Substitutions in a nanobody against an ABM domain protein

The target, an ABM domain-containing protein from Alteromonadales: MQVLELVTFKAKAGTSHEKIIELNELVMEKVKEFQGFIYRSLCYQSTNQSWIDVVYWQDEASAKLAQEQFMQSEVCQQLMSVIDVESTQLQHADILLSSCTQESEQSG

The starting binder, a nanobody: EVQLVESGGGLVQAGGSLRLFCAASGFDPEGSVTAWLRQAPGKRREWVALISSDGSATYADSVKDRFTISRDNAKNTVSLQMNSLKPEDTAIYFCARFDRFSPSLWGQGTQVTVSS

Predicted complex (target, then binder):
Amino acid sequence: MQVLELVTFKAKAGTSHEKIIELNELVMEKVKEFQGFIYRSLCYQSTNQSWIDVVYWQDEASAKLAQEQFMQSEVCQQLMSVIDVESTQLQHADILLSSCTQESEQSG
Amino acid sequence: EVQLVESGGGLVQAGGSLRLFCAASGFDPEGSVTAWLRQAPGKRREWVALISSDGSATYADSVKDRFTISRDNAKNTVSLQMNSLKPEDTAIYFCARFDRFSPSLWGQGTQVTVSS
């Protein structure tokens, strides 16, 4: 079952949008190489000053492995230094319908 | 029951040293990412040091070269050696397990006070 990974966070006071985007461009290049990666969008919600990172994985196992690999990366550590770690929220959900590339099944 | 319990906090003079310990029970910290965070008065918790599942360590710029994080897998503990302490290091120090980029388990915290 394909999985949505939804992460929300706020930046530390004094951290620029440019810095968050710059680091997340490096995250994008890393995450695209992980097994099971399907899709990612980084969004910003100006009304409550929150960042929203939306990632699709082929299955729960891929998402878990990617997390372990990402947490070992230097770019993850750089992000942790500029975000409000207490504000970070993580959710997972099964993807039931998506217009992004999903593997077809035989149920045709 | 899954827990993290910090110990080793106290009062120390500026320039002194202190060692904190984080004891894990109910899970194996060897396969996890563990971090030390701190909360200074009136501030939110901020990251201080992190040890990855492979044993790699990383530090916030404010403590680099003064603090050392390490893991003792036989005792299921993660420790933070703090040297050359400054008054601005005064805070409640928390250890946390990170799952999926997010802290998933917090300890109760241990107070470190650095007097000038």

The site combines a helical surface, including target Glu68, Phe70, Met71, Gln77 and Met80, with loops and strands bearing Lys12, Asp84 and Thr88 to Leu90. Numbering is sequential along each chain, rather than by an antibody scheme. All structures, and all gains, losses and neutral effects, are computed rather than measured. Each mutant is compared with the reference, the best design so far.

Problem. Binder Arg100, in CDR3, forms a salt bridge with target Glu5 and rests against Gln67 and Leu90. What does R100G do to predicted affinity?

Solution. It raises it, and this mutant becomes the reference. Glycine only grazes target Gln67, Met71 and Leu90. The lost contacts do not explain the gain; the loop may settle more easily around glycine.

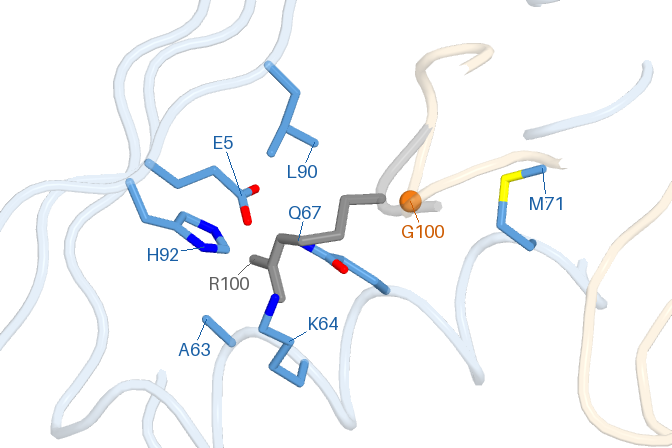
R100G near target Glu5, Gln67 and Leu90, with the old side chain gray, the new orange and target residues blue. Here and below, any dashes link polar atoms that lie close in one sampled model; only those that persist from model to model count as bonds in the text.

Problem. In CDR3, binder Asp99 brushes target Leu90, while Ser102 hydrogen-bonds to the Thr88 backbone and contacts Gln89. Does D99N+S102R leave predicted affinity intact?

Solution. No, it drops sharply, and no reliable binding arrangement emerges. Either the lost charge or the added bulk could be responsible.

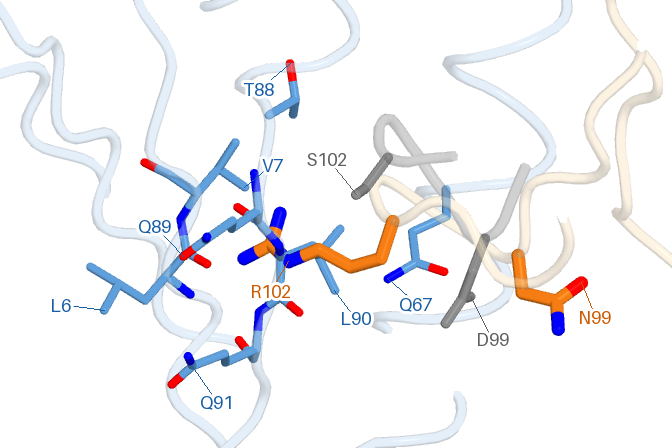
D99N+S102R laid onto the reference pose, near target Thr88, Gln89 and Leu90.

Problem. Binder Phe101, in CDR3, nestles among target Phe70, Met71, Cys76, Met80, Ile83 and Thr88. Does F101G reduce predicted affinity?

Solution. Yes, it seems to. Glycine scarcely reaches target Met71 and Thr88. Although binder Ser53 gains a hydrogen bond to target Glu68, that apparently cannot compensate for emptying a hydrophobic pocket.

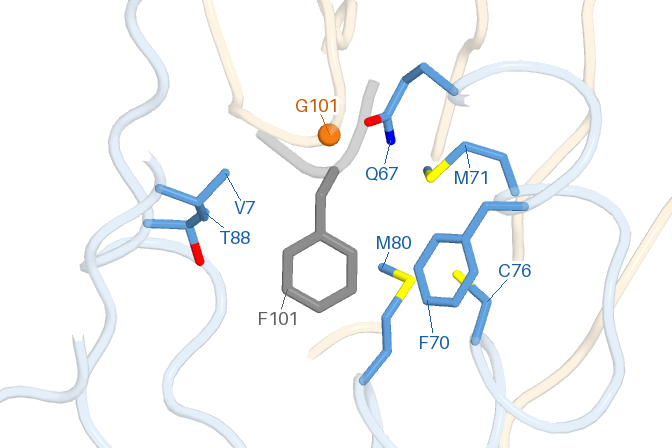
F101G among target Phe70, Met71, Cys76 and Met80.

Problem. Binder Val33 (CDR1) grazes target Met71, Ser52 (CDR2) contacts Gln72, Gly100 skims the surface and Phe101 fills the pocket. With V33P+S52G+G100P+F101Y, should we expect improvement?

Solution. No, expect a steep decline, with no dependable pose. Prolines could distort the loops and tyrosine could bury a hydroxyl, but these effects cannot be separated.

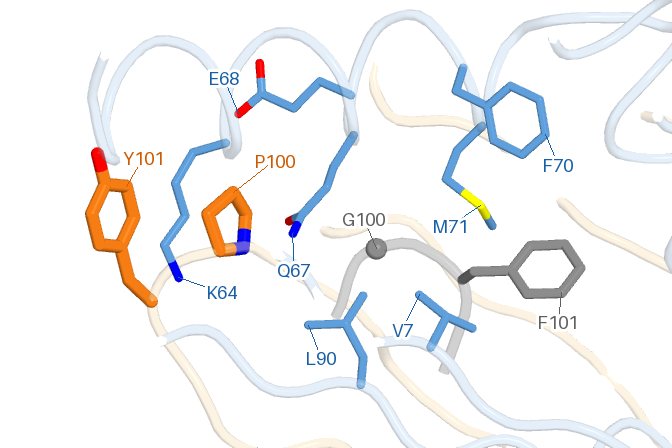
G100P and F101Y laid onto the reference pose, near target Gln67, Phe70 and Met71.

Problem. Binder Phe101 still occupies the pocket around target Phe70, Met71 and Met80. Weaker or stronger: the binder with F101I?

Solution. Stronger, by prediction, so this becomes the reference. Isoleucine lies against target Met71, Leu79 and Met80. It has fewer partners, but its compact, branched shape may fit better while keeping the pocket hydrophobic.

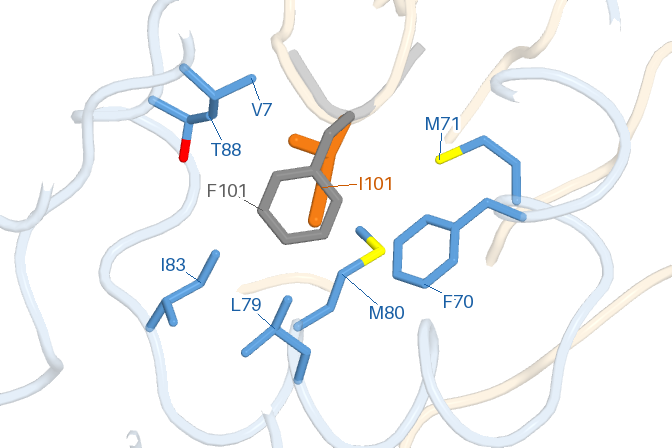
F101I among target Met71, Leu79 and Met80.

Problem. Binder Leu50, in CDR2, leans on target Met80, and Ser102 bonds to the Thr88 backbone. Is L50K+S102R a stronger binder?

Solution. No, it is predicted to bind about as well, and the reference stays. Lysine contacts target Met71 and Met80 and hydrogen-bonds to the Met71 backbone. Arginine lies along Thr88 to Leu90 without serine's bond, and binder Arg44 loses its salt bridge to target Glu86. Arg102 is tolerated here, which casts suspicion on D99N in the earlier pair, though the backgrounds differ.

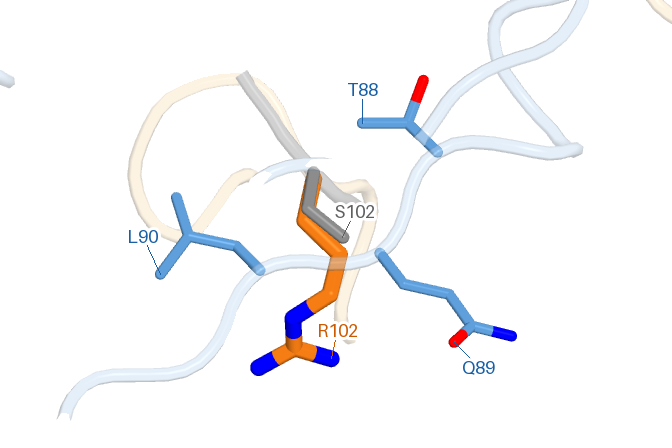
S102R beside target Thr88, Gln89 and Leu90.

Problem. Binder Phe98, in CDR3, covers target Met80 and Val85, while Ile101 meets Met71, Leu79 and Met80. What does F98L+I101S do to predicted affinity?

Solution. It lowers it greatly. Both smaller side chains make only glancing contacts, and binder Arg44 and Trp106 lose hold of target Glu86. Together, the substitutions probably leave the hydrophobic center underfilled.

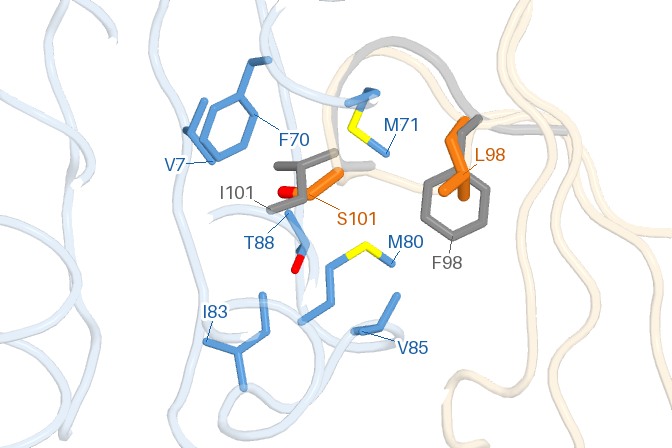
F98L+I101S near target Met71, Met80, Val85 and Thr88.

Problem. Binder Phe98 sits against target Met80 and Val85. Does F98W leave predicted affinity intact?

Solution. No, it falls a long way. Tryptophan keeps both partners and adds Met71, but the framework suffers: binder Leu37 leaves target Val85, and Arg44's salt bridge and Trp106's packing with target Glu86 disappear. The larger ring may wedge the surfaces apart.

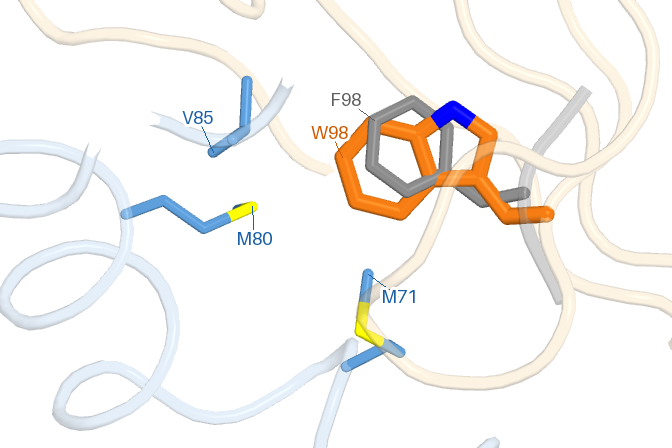
F98W against target Met71, Met80 and Val85.

Problem. Binder Leu50 contacts target Met80, and Ser52 lightly touches Met71 and Gln72. Does L50Y+S52V reduce predicted affinity?

Solution. No, affinity seems to increase, and both substitutions enter the reference. Tyrosine lies against target Met71 and Met80 and hydrogen-bonds to the Met71 backbone, while valine rests on Gln72. Binder Ile101 trades target Met71 for Thr88, binder Ser102 gains a bond to the target Leu90 backbone, and binder Leu37 loses target Val85. Closer CDR2 packing plausibly helps, though neither substitution is isolated.

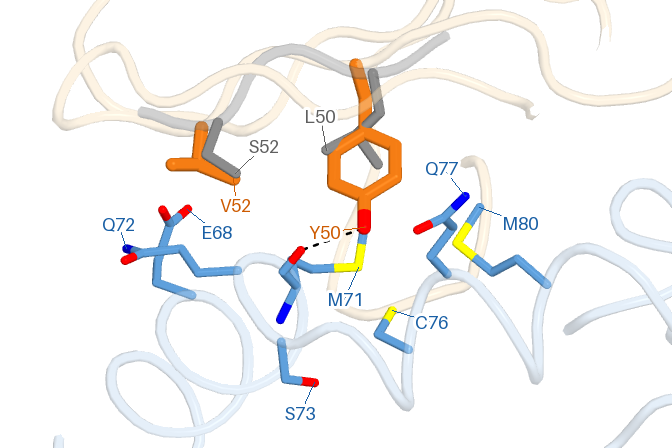
L50Y+S52V near target Met71, Gln72 and Met80.

Problem. Binder Thr58, in CDR2, rests on target Gln77. If we introduce T58N, should we expect improvement?

Solution. No, expect no meaningful change; the reference stays. Asparagine hydrogen-bonds to target Gln77, but binder Tyr59 and Asp61 lose their bonds to it. The glutamine seems merely to exchange partners.

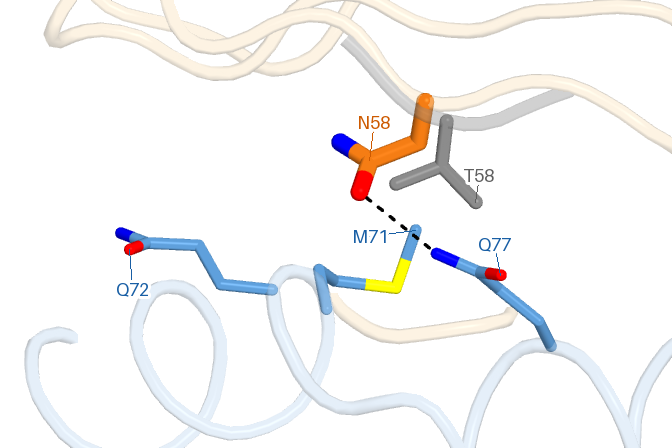
T58N near target Gln72 and Gln77.

Problem. Binder Gly31 (CDR1) has no steady partner, Tyr50 bonds to the target Met71 backbone, Ser53 (CDR2) bonds to Glu68, and Phe98 covers Met80 and Val85. Weaker or stronger: G31P+Y50L+S53P+F98M?

Solution. Weaker, by prediction. Binder Pro31 stays clear of the target, Leu50 and Pro53 keep packing but lose the hydrogen bonds, and Met98 makes only faint contact. Losing both aromatic rings may matter, but blame cannot be assigned.

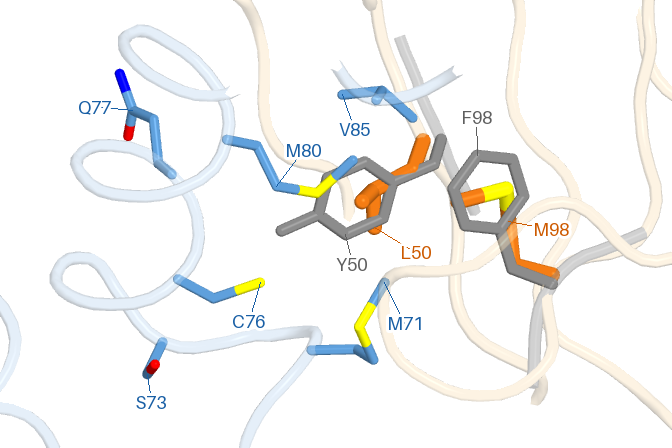
Y50L and F98M near target Met71, Met80 and Val85.

Problem. Binder Val33 sits against target Met71. Is V33Y a stronger binder?

Solution. No, it is predicted to be weaker. Tyrosine keeps Met71, reaches target Glu68 and hydrogen-bonds to its backbone. These added contacts do not explain the decline; the ring may crowd neighboring loops.

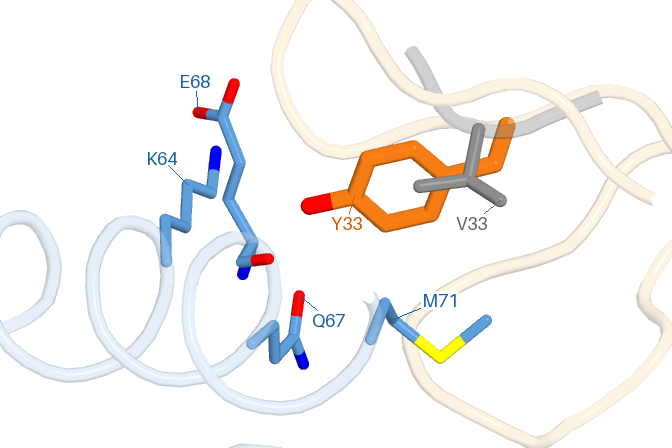
V33Y beside target Glu68 and Met71.

Problem. Binder Ser53 hydrogen-bonds to target Glu68, and Thr58 contacts Gln77. What does S53P+T58N do to predicted affinity?

Solution. It leaves it essentially unchanged, and the reference stays. Proline packs against target Glu68, while asparagine again replaces the bonds from binder Tyr59 and Asp61 to target Gln77. Since T58N alone is neutral, Ser53's hydrogen bonds appear dispensable.

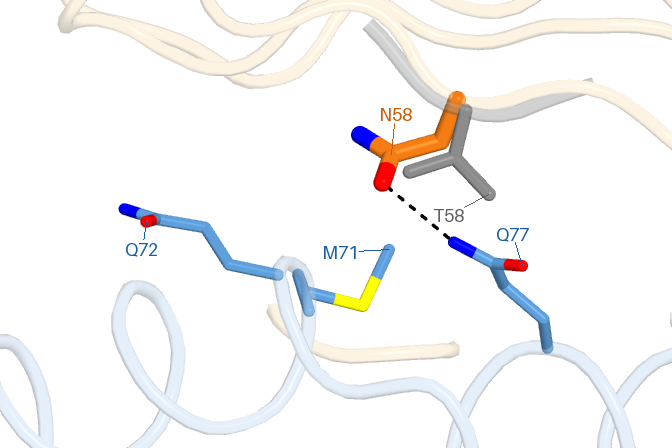
T58N near target Met71, Gln72 and Gln77.

Problem. Binder Tyr50 bonds to target Met71, Ser53 to Glu68, and Ser102 to the Thr88 and Leu90 backbone; Asp99 grazes Gln67 and Leu90. Does Y50R+S53R+D99V+S102D leave predicted affinity intact?

Solution. No, it drops drastically, leaving no credible pose. Each substitution alters charge, and new charges may be costly to bury, but no single cause can be identified.

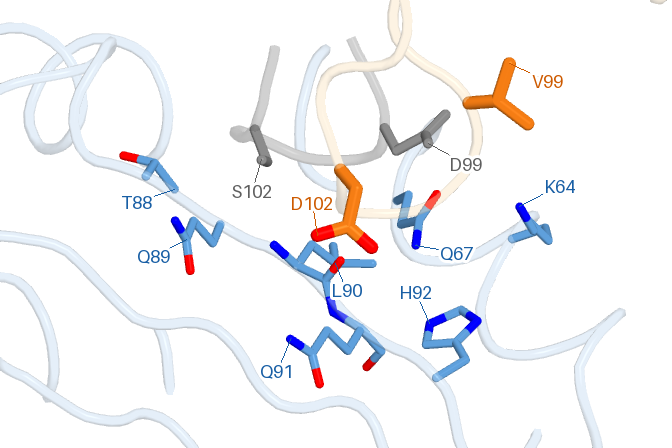
D99V and S102D laid onto the reference pose, near target Gln67, Thr88 and Leu90.

Problem. In CDR2, binder Ser53 bonds to target Glu68, Asp54 bonds to Gln72, and Ala57 has no steady partner. Binder Ser102 bonds to the target Thr88 and Leu90 backbone. Does S53P+D54S+A57T+S102A reduce predicted affinity?

Solution. No, it seems to rise, and this mutant becomes the reference. Binder Pro53 and Val52 pack against target Glu68, whose hydrogen bonds now come from binder Ser54. Binder Ser56 meets target Gln72, while Thr57 remains uninvolved. Alanine lies along target Thr88 to Leu90 without serine's bonds. Removing an acid near Glu68 may help, though the credit is shared.

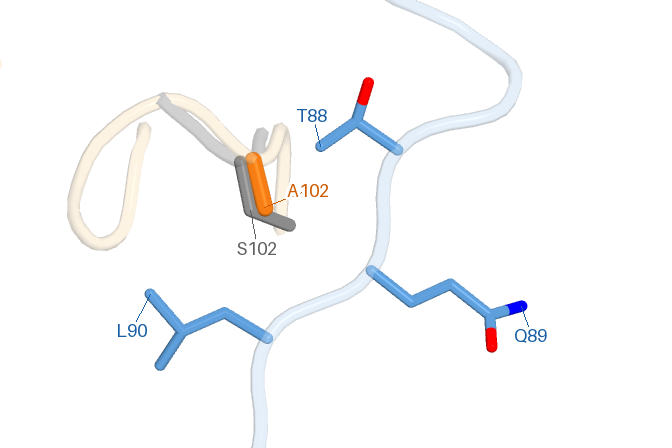
S102A beside target Thr88, Gln89 and Leu90.

Problem. Binder Tyr50 holds target Met71 and Met80, Ser56 (CDR2) contacts Gln72, Asp99 grazes Gln67 and Leu90, and Ile101 meets Val7, Phe70, Met71, Met80 and Thr88. Should we expect Y50L+S56G+D99E+I101L to improve binding?

Solution. No, expect a decline. Binder Leu50 retains only packing with target Met71, Gly56 and Glu99 touch lightly, and Leu101 misses target Val7 and Thr88. Binder Trp47 also loses its bond to the target Met80 backbone. Looser packing around the methionines is a likely contributor.

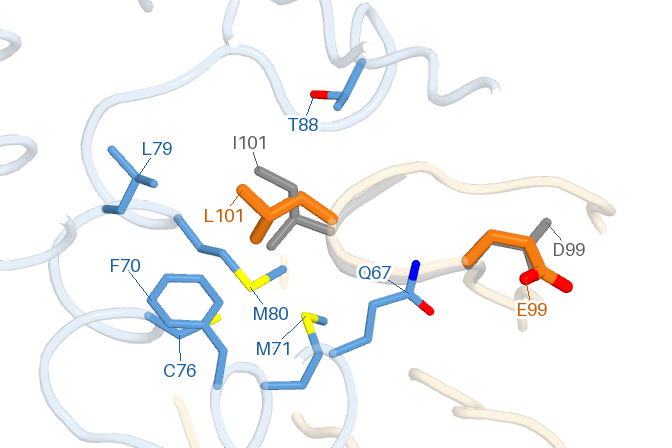
D99E and I101L near target Gln67, Phe70, Met71 and Met80.

The best design carries L50Y+S52V+S53P+D54S+A57T+R100G+F101I+S102A. It is predicted to bind far better than the start, with a confidently modelled interface.

Its sequence: EVQLVESGGGLVQAGGSLRLFCAASGFDPEGSVTAWLRQAPGKRREWVAYIVPSGSTTYADSVKDRFTISRDNAKNTVSLQMNSLKPEDTAIYFCARFDGIAPSLWGQGTQVTVSS

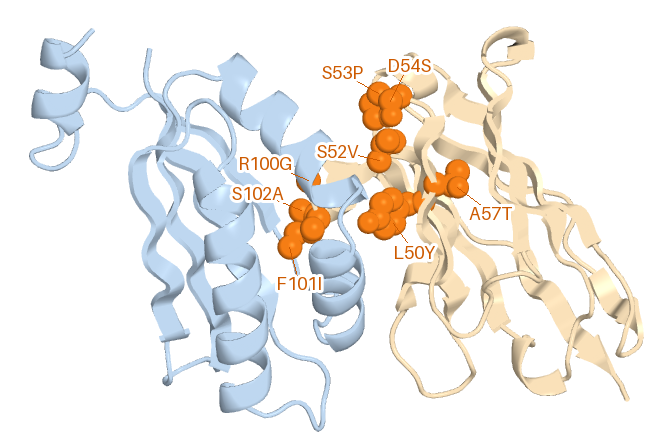
The final complex, with the target pale blue, the binder pale orange and side chains that differ from the start as orange spheres.

The predictions favor closely fitted hydrophobic side chains around target Met71, Met80 and Val85: isoleucine at binder position 101, phenylalanine at 98, valine at 33 and, alongside Val52, a tyrosine at 50 that also bonds to the target backbone. They prefer glycine to arginine at 100 and accept alanine at 102. At the edges, the favored design pairs binder Ser54 with target Glu68 and keeps framework salt bridges from binder Arg44, Arg45 and Glu46 to target Asp84, Glu86 and Lys12. The predictions argue against emptying the pocket at 101 or enlarging 33 or 98, and they suggest caution with Asp99, which changes only in losing combinations. An extra hydrogen bond brings no predicted gain when it merely displaces others.